# Nanobody edits at the interface with an ACT domain-containing protein

The target was an ACT domain-containing protein from Eubacteriales.

Target sequence: MERTLRAFIPNEPEVMMRVLALLKRKGYQMSKILMEESTMEAGAWLHITFNAESPLFSGAVNTLCKVVDVSAVEEVD

Starting nanobody, numbered sequentially along the chain: QVQLVESGGGLVQAGGSLRLSCAASGIIVSKQVMGWYRQAPGKERELVAGIRGGDGSTYYADSVKGRFTISRDNAKNTVYLQMNSLKPEDTAVYYCAAGLSLSSPWQYWGQGTQVTVSS

All structures and binding changes were computed rather than measured, with each outcome reflecting how a structure prediction model judged the variant's interface.

## The rim of CDR3

The first mutant, Y108D, ranked better than the starting nanobody. Y108 in CDR3 had only grazed target S58, and the aspartate made no persistent contact, so the contacts did not explain the gain. This mutant became the template, the best design so far and the basis for further edits.

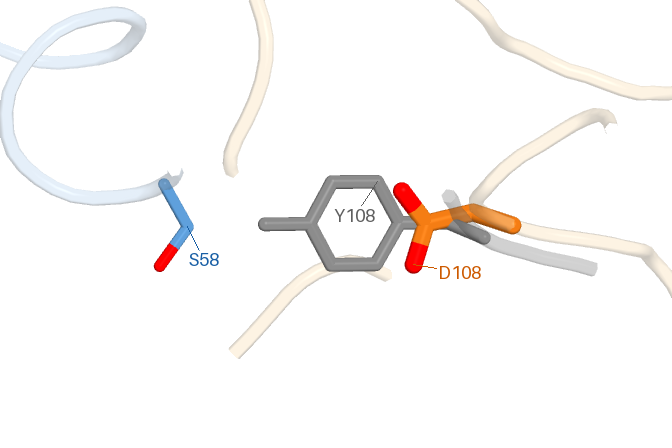
Y108D beside target S58, with the old side chain in gray, the new one in orange and the target in blue. Dashes in these pictures mark polar contacts in a single prediction; the text counts only contacts that most of the models share.

## Where CDR1 and CDR3 meet the target's helix and strand

With K31L/S101N, predicted affinity was far lower, and the complex could not be modelled with confidence. K31 in CDR1 had hydrogen-bonded to the backbone of target C65, V67 and V70, where a helix gives way to a loop. Leucine has no side-chain donor for such bonds. S101 in CDR3 had merely brushed target E75, making the lysine the likelier loss, although this pair could not separate the two edits.

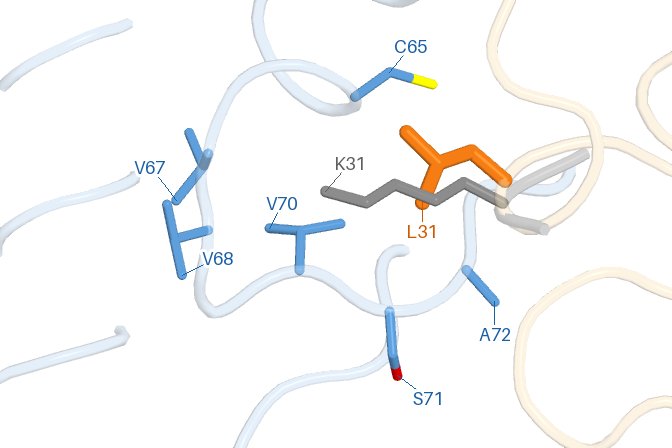
K31L, overlaid on the template's pose, among target C65, V67, V70 and S71.

L100N also ranked far worse than the template and yielded no reliable binding mode. L100 in CDR3 had rested against target V61 in the helix and V73, E74 and E75 in the neighbouring strand, with a main-chain hydrogen bond to E75. Asparagine is similar in size but polar, and probably suited the valine-lined surface poorly.

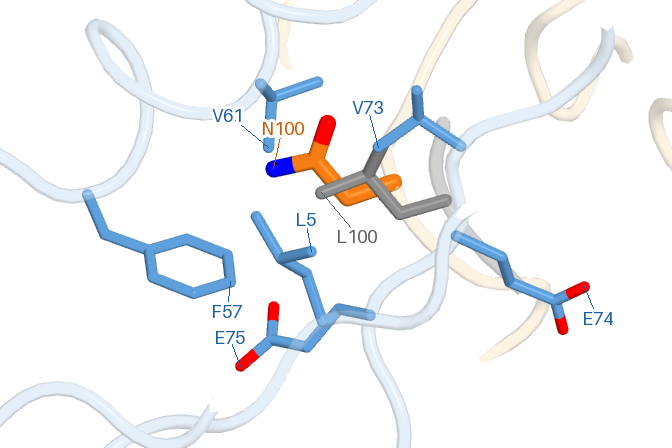
L100N near target F57, V61, V73 and E75.

Predicted binding was sharply reduced for K31S/L100Y, whose placement on the target was uncertain. Serine is too short to reach the backbone groups that lysine had bridged, while tyrosine brings a large ring to the leucine's site. Either could have been responsible.

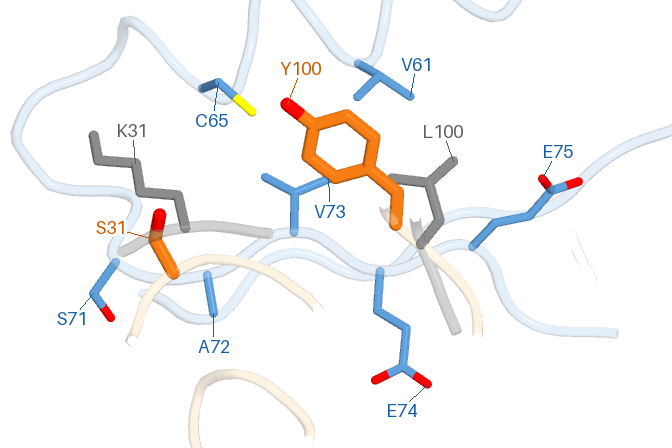
K31S/L100Y with target V61, C65, S71, V73 and E75.

L100K/S104A was likewise expected to reduce affinity greatly, and no trustworthy complex emerged. S104 in CDR3 had no lasting target contact, which cast suspicion on L100K. Despite the glutamates nearby, a charged group was presumably a poor replacement for hydrocarbon against target V61 and V73.

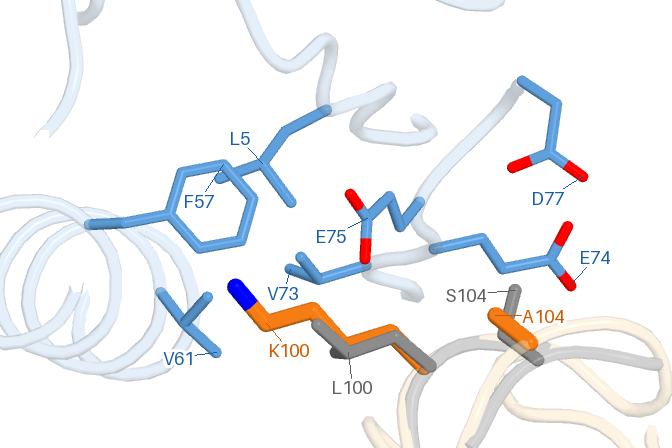
L100K/S104A, overlaid on the template's pose, near target V61, V73, E74 and E75.

The CDR1 edit I28T gave a much lower predicted affinity and left the pose unresolved. I28 had made only glancing contact with target C65, too little to explain so large an effect. The isoleucine may have supported the shape of the loop carrying K31.

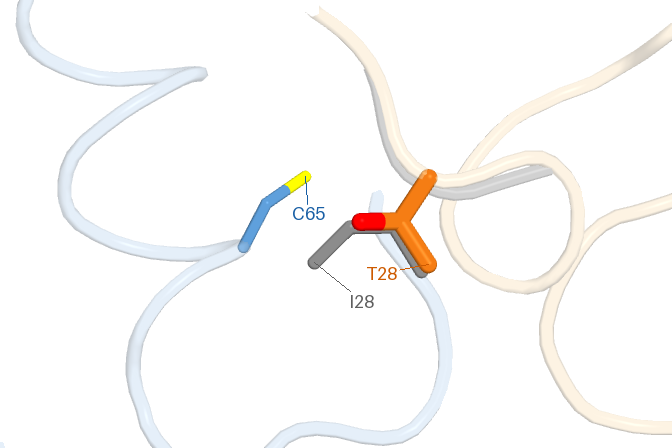
I28T, overlaid on the template's pose, beside target C65.

K31L on its own ranked far worse, again without a dependable pose, so this edit was sufficient to produce a loss like that of K31L/S101N. The lysine had packed against target C65, V70 and S71, and its main chain had bonded to V73. Leucine could in principle offer both kinds of contact, which pointed to the lysine's reach and hydrogen-bonding amino group as the missing features.

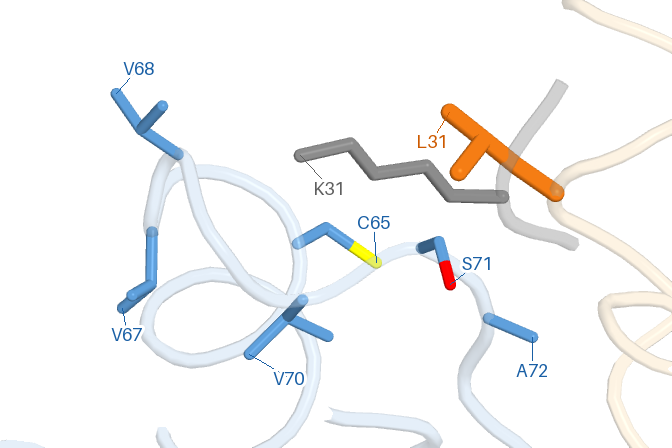
K31L among target C65, V67, V70 and S71.

For Q32L/L100N, predicted binding was strongly reduced. In CDR1, L32 packed against target C65, which the glutamine had only skimmed. N100 kept the main-chain bond and packing at target E75 but lost V61, V73 and E74. Binder S101 settled against E75, while binder G54 lost its backbone bond to target S71. The added packing did not make up for L100N, and the template still carried only Y108D.

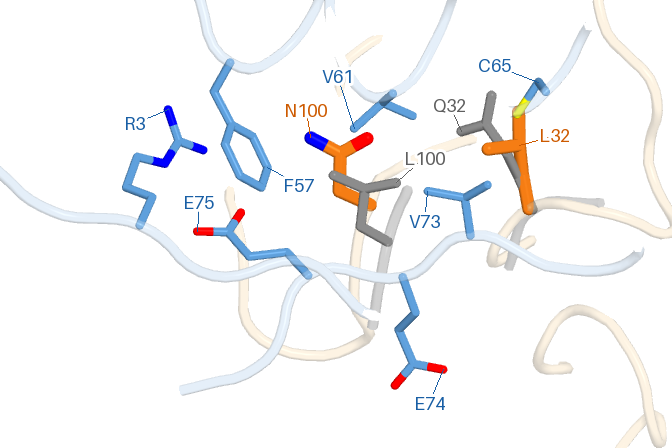
Q32L/L100N with target V61, C65, V73 and E75.

## The acidic surface facing CDR2 and CDR3

Predicted affinity was higher for D55N/S101R. D55 in CDR2 had sat close to the like charge of target E41, whereas the neutral asparagine hydrogen-bonded to that glutamate and packed against it. R101 replaced a marginal serine contact with packing on target E75 and salt bridges to E75 and D77. Binder L100 also reached target F57.

Both edits suited an acidic surface, one by removing a repulsion and the other by adding an attraction, but their shares of the gain were not isolated. The template became Y108D/D55N/S101R.

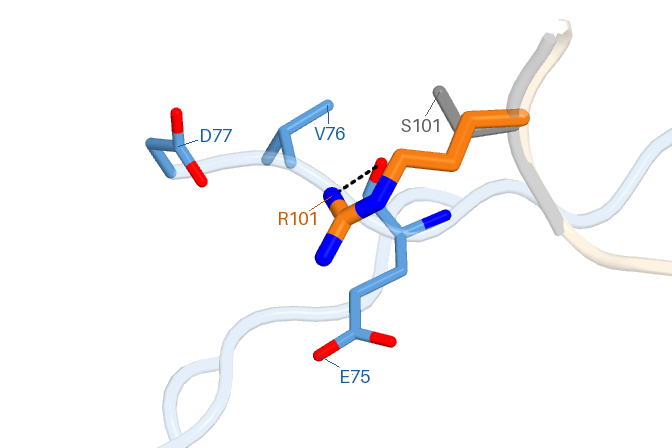
S101R beside target E75, V76 and D77.

## The strand from S71 to E75 and its surroundings

K31T/Q32V ranked far worse than the new template. T31 retained packing on target S71 and the main-chain bond to V73, but lost the side-chain bonds to C65, V67 and V70. V32, like the glutamine, made only faint contacts, and binder L100 slipped off target F57. Although both edits could have contributed, the pattern suggested that backbone pairing at position 31 was insufficient without the lysine.

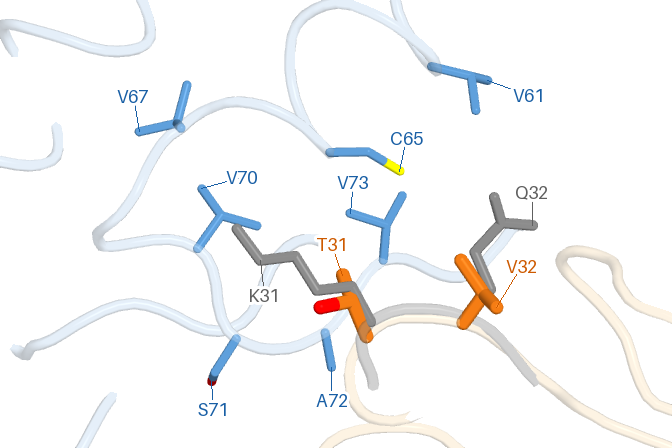
K31T/Q32V with target C65, V67, V70, S71 and V73.

A large drop in affinity was predicted for R52Y/L100F. R52 in CDR2 had formed a salt bridge with target E74, despite lying near the positive target R6, and tyrosine offered only packing on E74. F100 lay against target F57, S58, V61 and E75, but no longer V73 or E74. The backbone bond between binder G54 and target S71 also disappeared. The lost charge pair and the bulkier ring were both plausible causes.

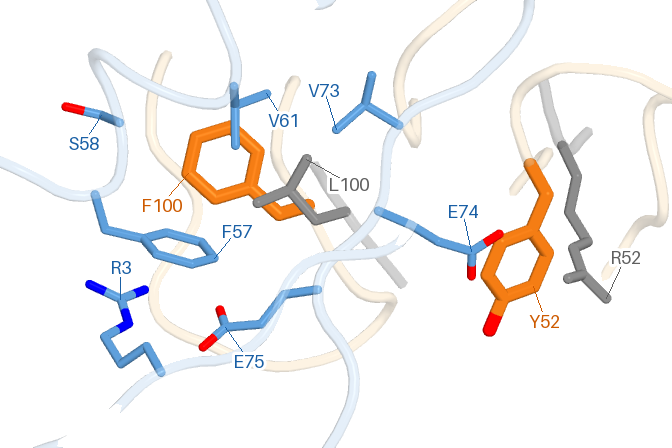
R52Y/L100F with target F57, S58, V61, E74 and E75.

G54D was expected to reduce affinity severely, and the model found no convincing arrangement for the complex. G54 in CDR2 had paired with target S71 through the main chain. Glycine allows a close approach and unusual backbone angles, either of which an aspartate could have disrupted.

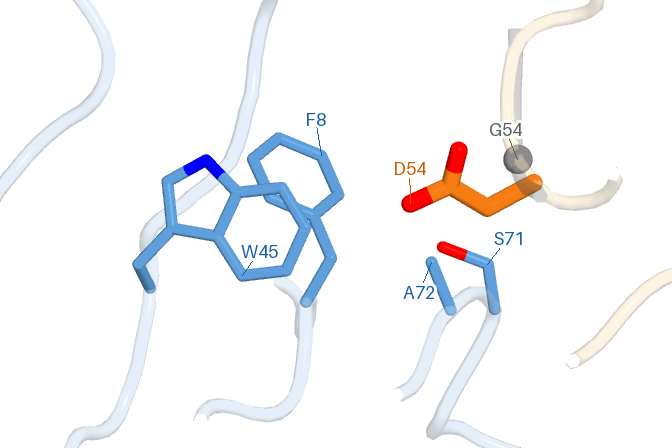
G54D, overlaid on the template's pose, near target F8, W45, S71 and A72.

Predicted binding was essentially unchanged by S30A, and the template was retained. Serine and alanine at this CDR1 position both lay just within reach of target S71, so the hydroxyl appeared dispensable. Binder L100 lost its contact with target F57, suggesting that this contact mattered little.

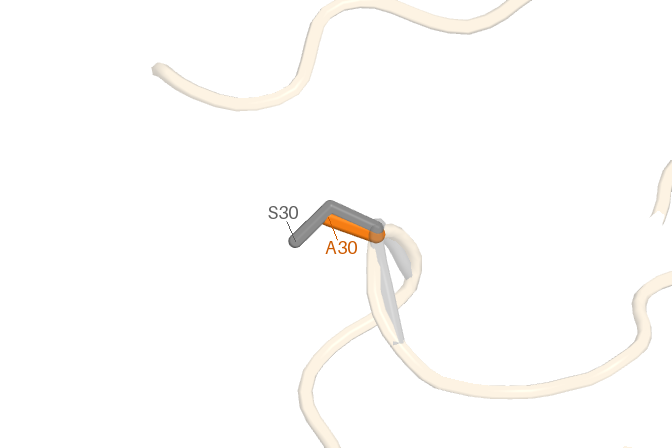
S30A, with no target residue close enough to be drawn.

## The two ends of the contact patch

I28W/R101Y ranked far worse. W28 packed against target C65 and K66, and binder W106 gained contact with target V61. Y101, however, held no stable contact, giving up the arginine's salt bridges to target E75 and D77. Packing of binder N55 on target E41 and of binder L100 on target F57 was also lost. The extra aromatic contacts did not compensate, though the loss could not be assigned to either edit alone.

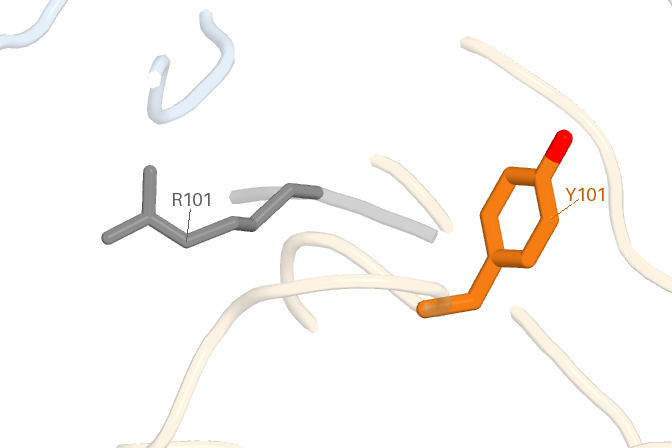
R101Y, with the template overlaid on the mutant's pose and no target residue close enough to be drawn.

## The side chains at binder positions 100 and 31

The conservative edit L100I lowered predicted affinity, plainly but less drastically than the other mutants at this position. Isoleucine kept contact with target F57, V61, E74 and E75 but missed V73, and binder N55 lost its hydrogen bond to target E41. Because the two side chains are isomers, the site appeared to read shape as well as hydrophobicity.

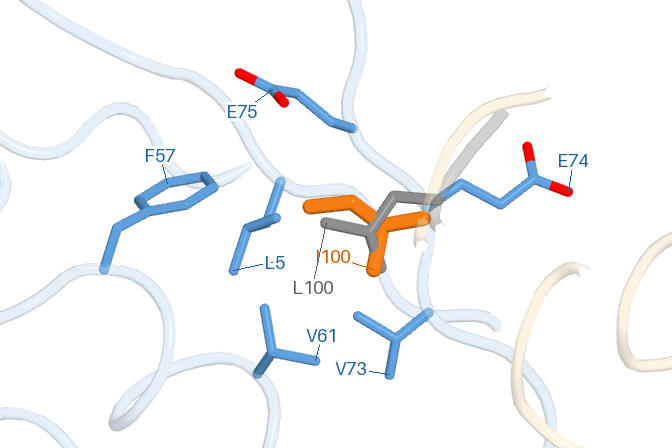
L100I among target F57, V61, V73, E74 and E75.

With K31H, predicted binding was greatly reduced and no credible pose was obtained. Histidine can donate hydrogen bonds, but it is shorter, more rigid and usually uncharged. It probably could not bridge the backbone of target C65, V67 and V70 as lysine had.

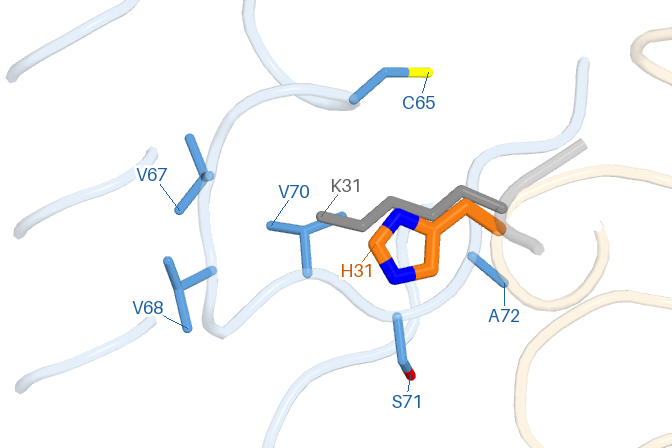
K31H among target C65, V67, V70 and S71.

L100N, now placed on the template carrying N55 and R101, ranked far worse. The asparagine kept the main-chain bond to target E75 and touched V61 and E75, but lost F57, V73 and E74. The hydrogen bond from binder N55 to target E41 was gone too. The edits facing the acidic surface thus did not seem to relieve the need for nonpolar packing here.

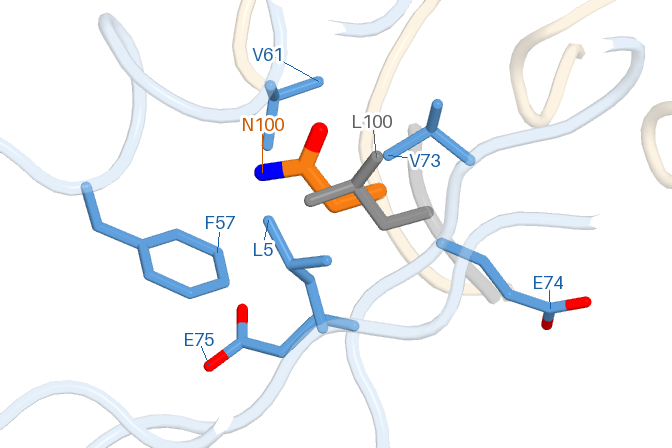
L100N near target F57, V61, V73, E74 and E75.

## What the predictions favor

The best design overall was D55N/S101R/Y108D, which ranked better than the starting nanobody and had a confidently modelled interface.

Its sequence: QVQLVESGGGLVQAGGSLRLSCAASGIIVSKQVMGWYRQAPGKERELVAGIRGGNGSTYYADSVKGRFTISRDNAKNTVYLQMNSLKPEDTAVYYCAAGLRLSSPWQDWGQGTQVTVSS

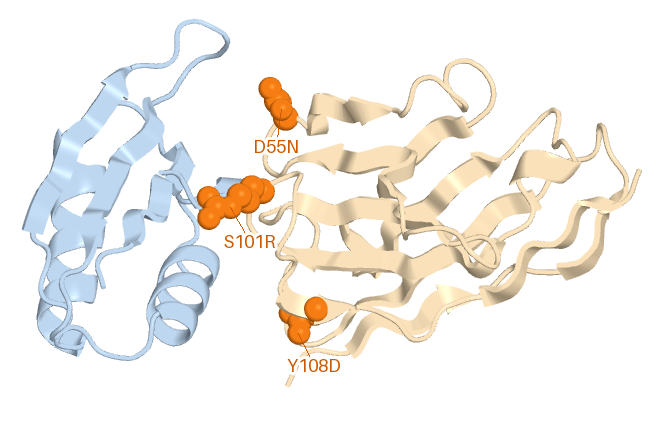
The whole complex, with the target in pale blue, the nanobody in pale orange and the side chains that differ from the start as orange spheres.

The predictions favored a binder that paired with the target's strand through the main chains of K31, G54 and L100. Position 31 called for lysine, a long, charged donor able to reach the backbone of target C65, V67 and V70. Position 100 called for leucine against target V61 and V73, with even isoleucine falling short. Glycine was preferred to aspartate at 54, and isoleucine to threonine at 28.

Around this core, the favored residues complemented the target's acids: R52 facing E74, R101 facing E75 and D77, and neutral N55 facing E41, although each was varied only alongside another edit. Aspartate was favored at binder position 108 for no evident reason, and position 30 tolerated alanine. The changes to avoid were shortening or neutralizing K31, placing polar, charged or aromatic side chains at 100, crowding G54, and trading salt bridges for aromatic bulk.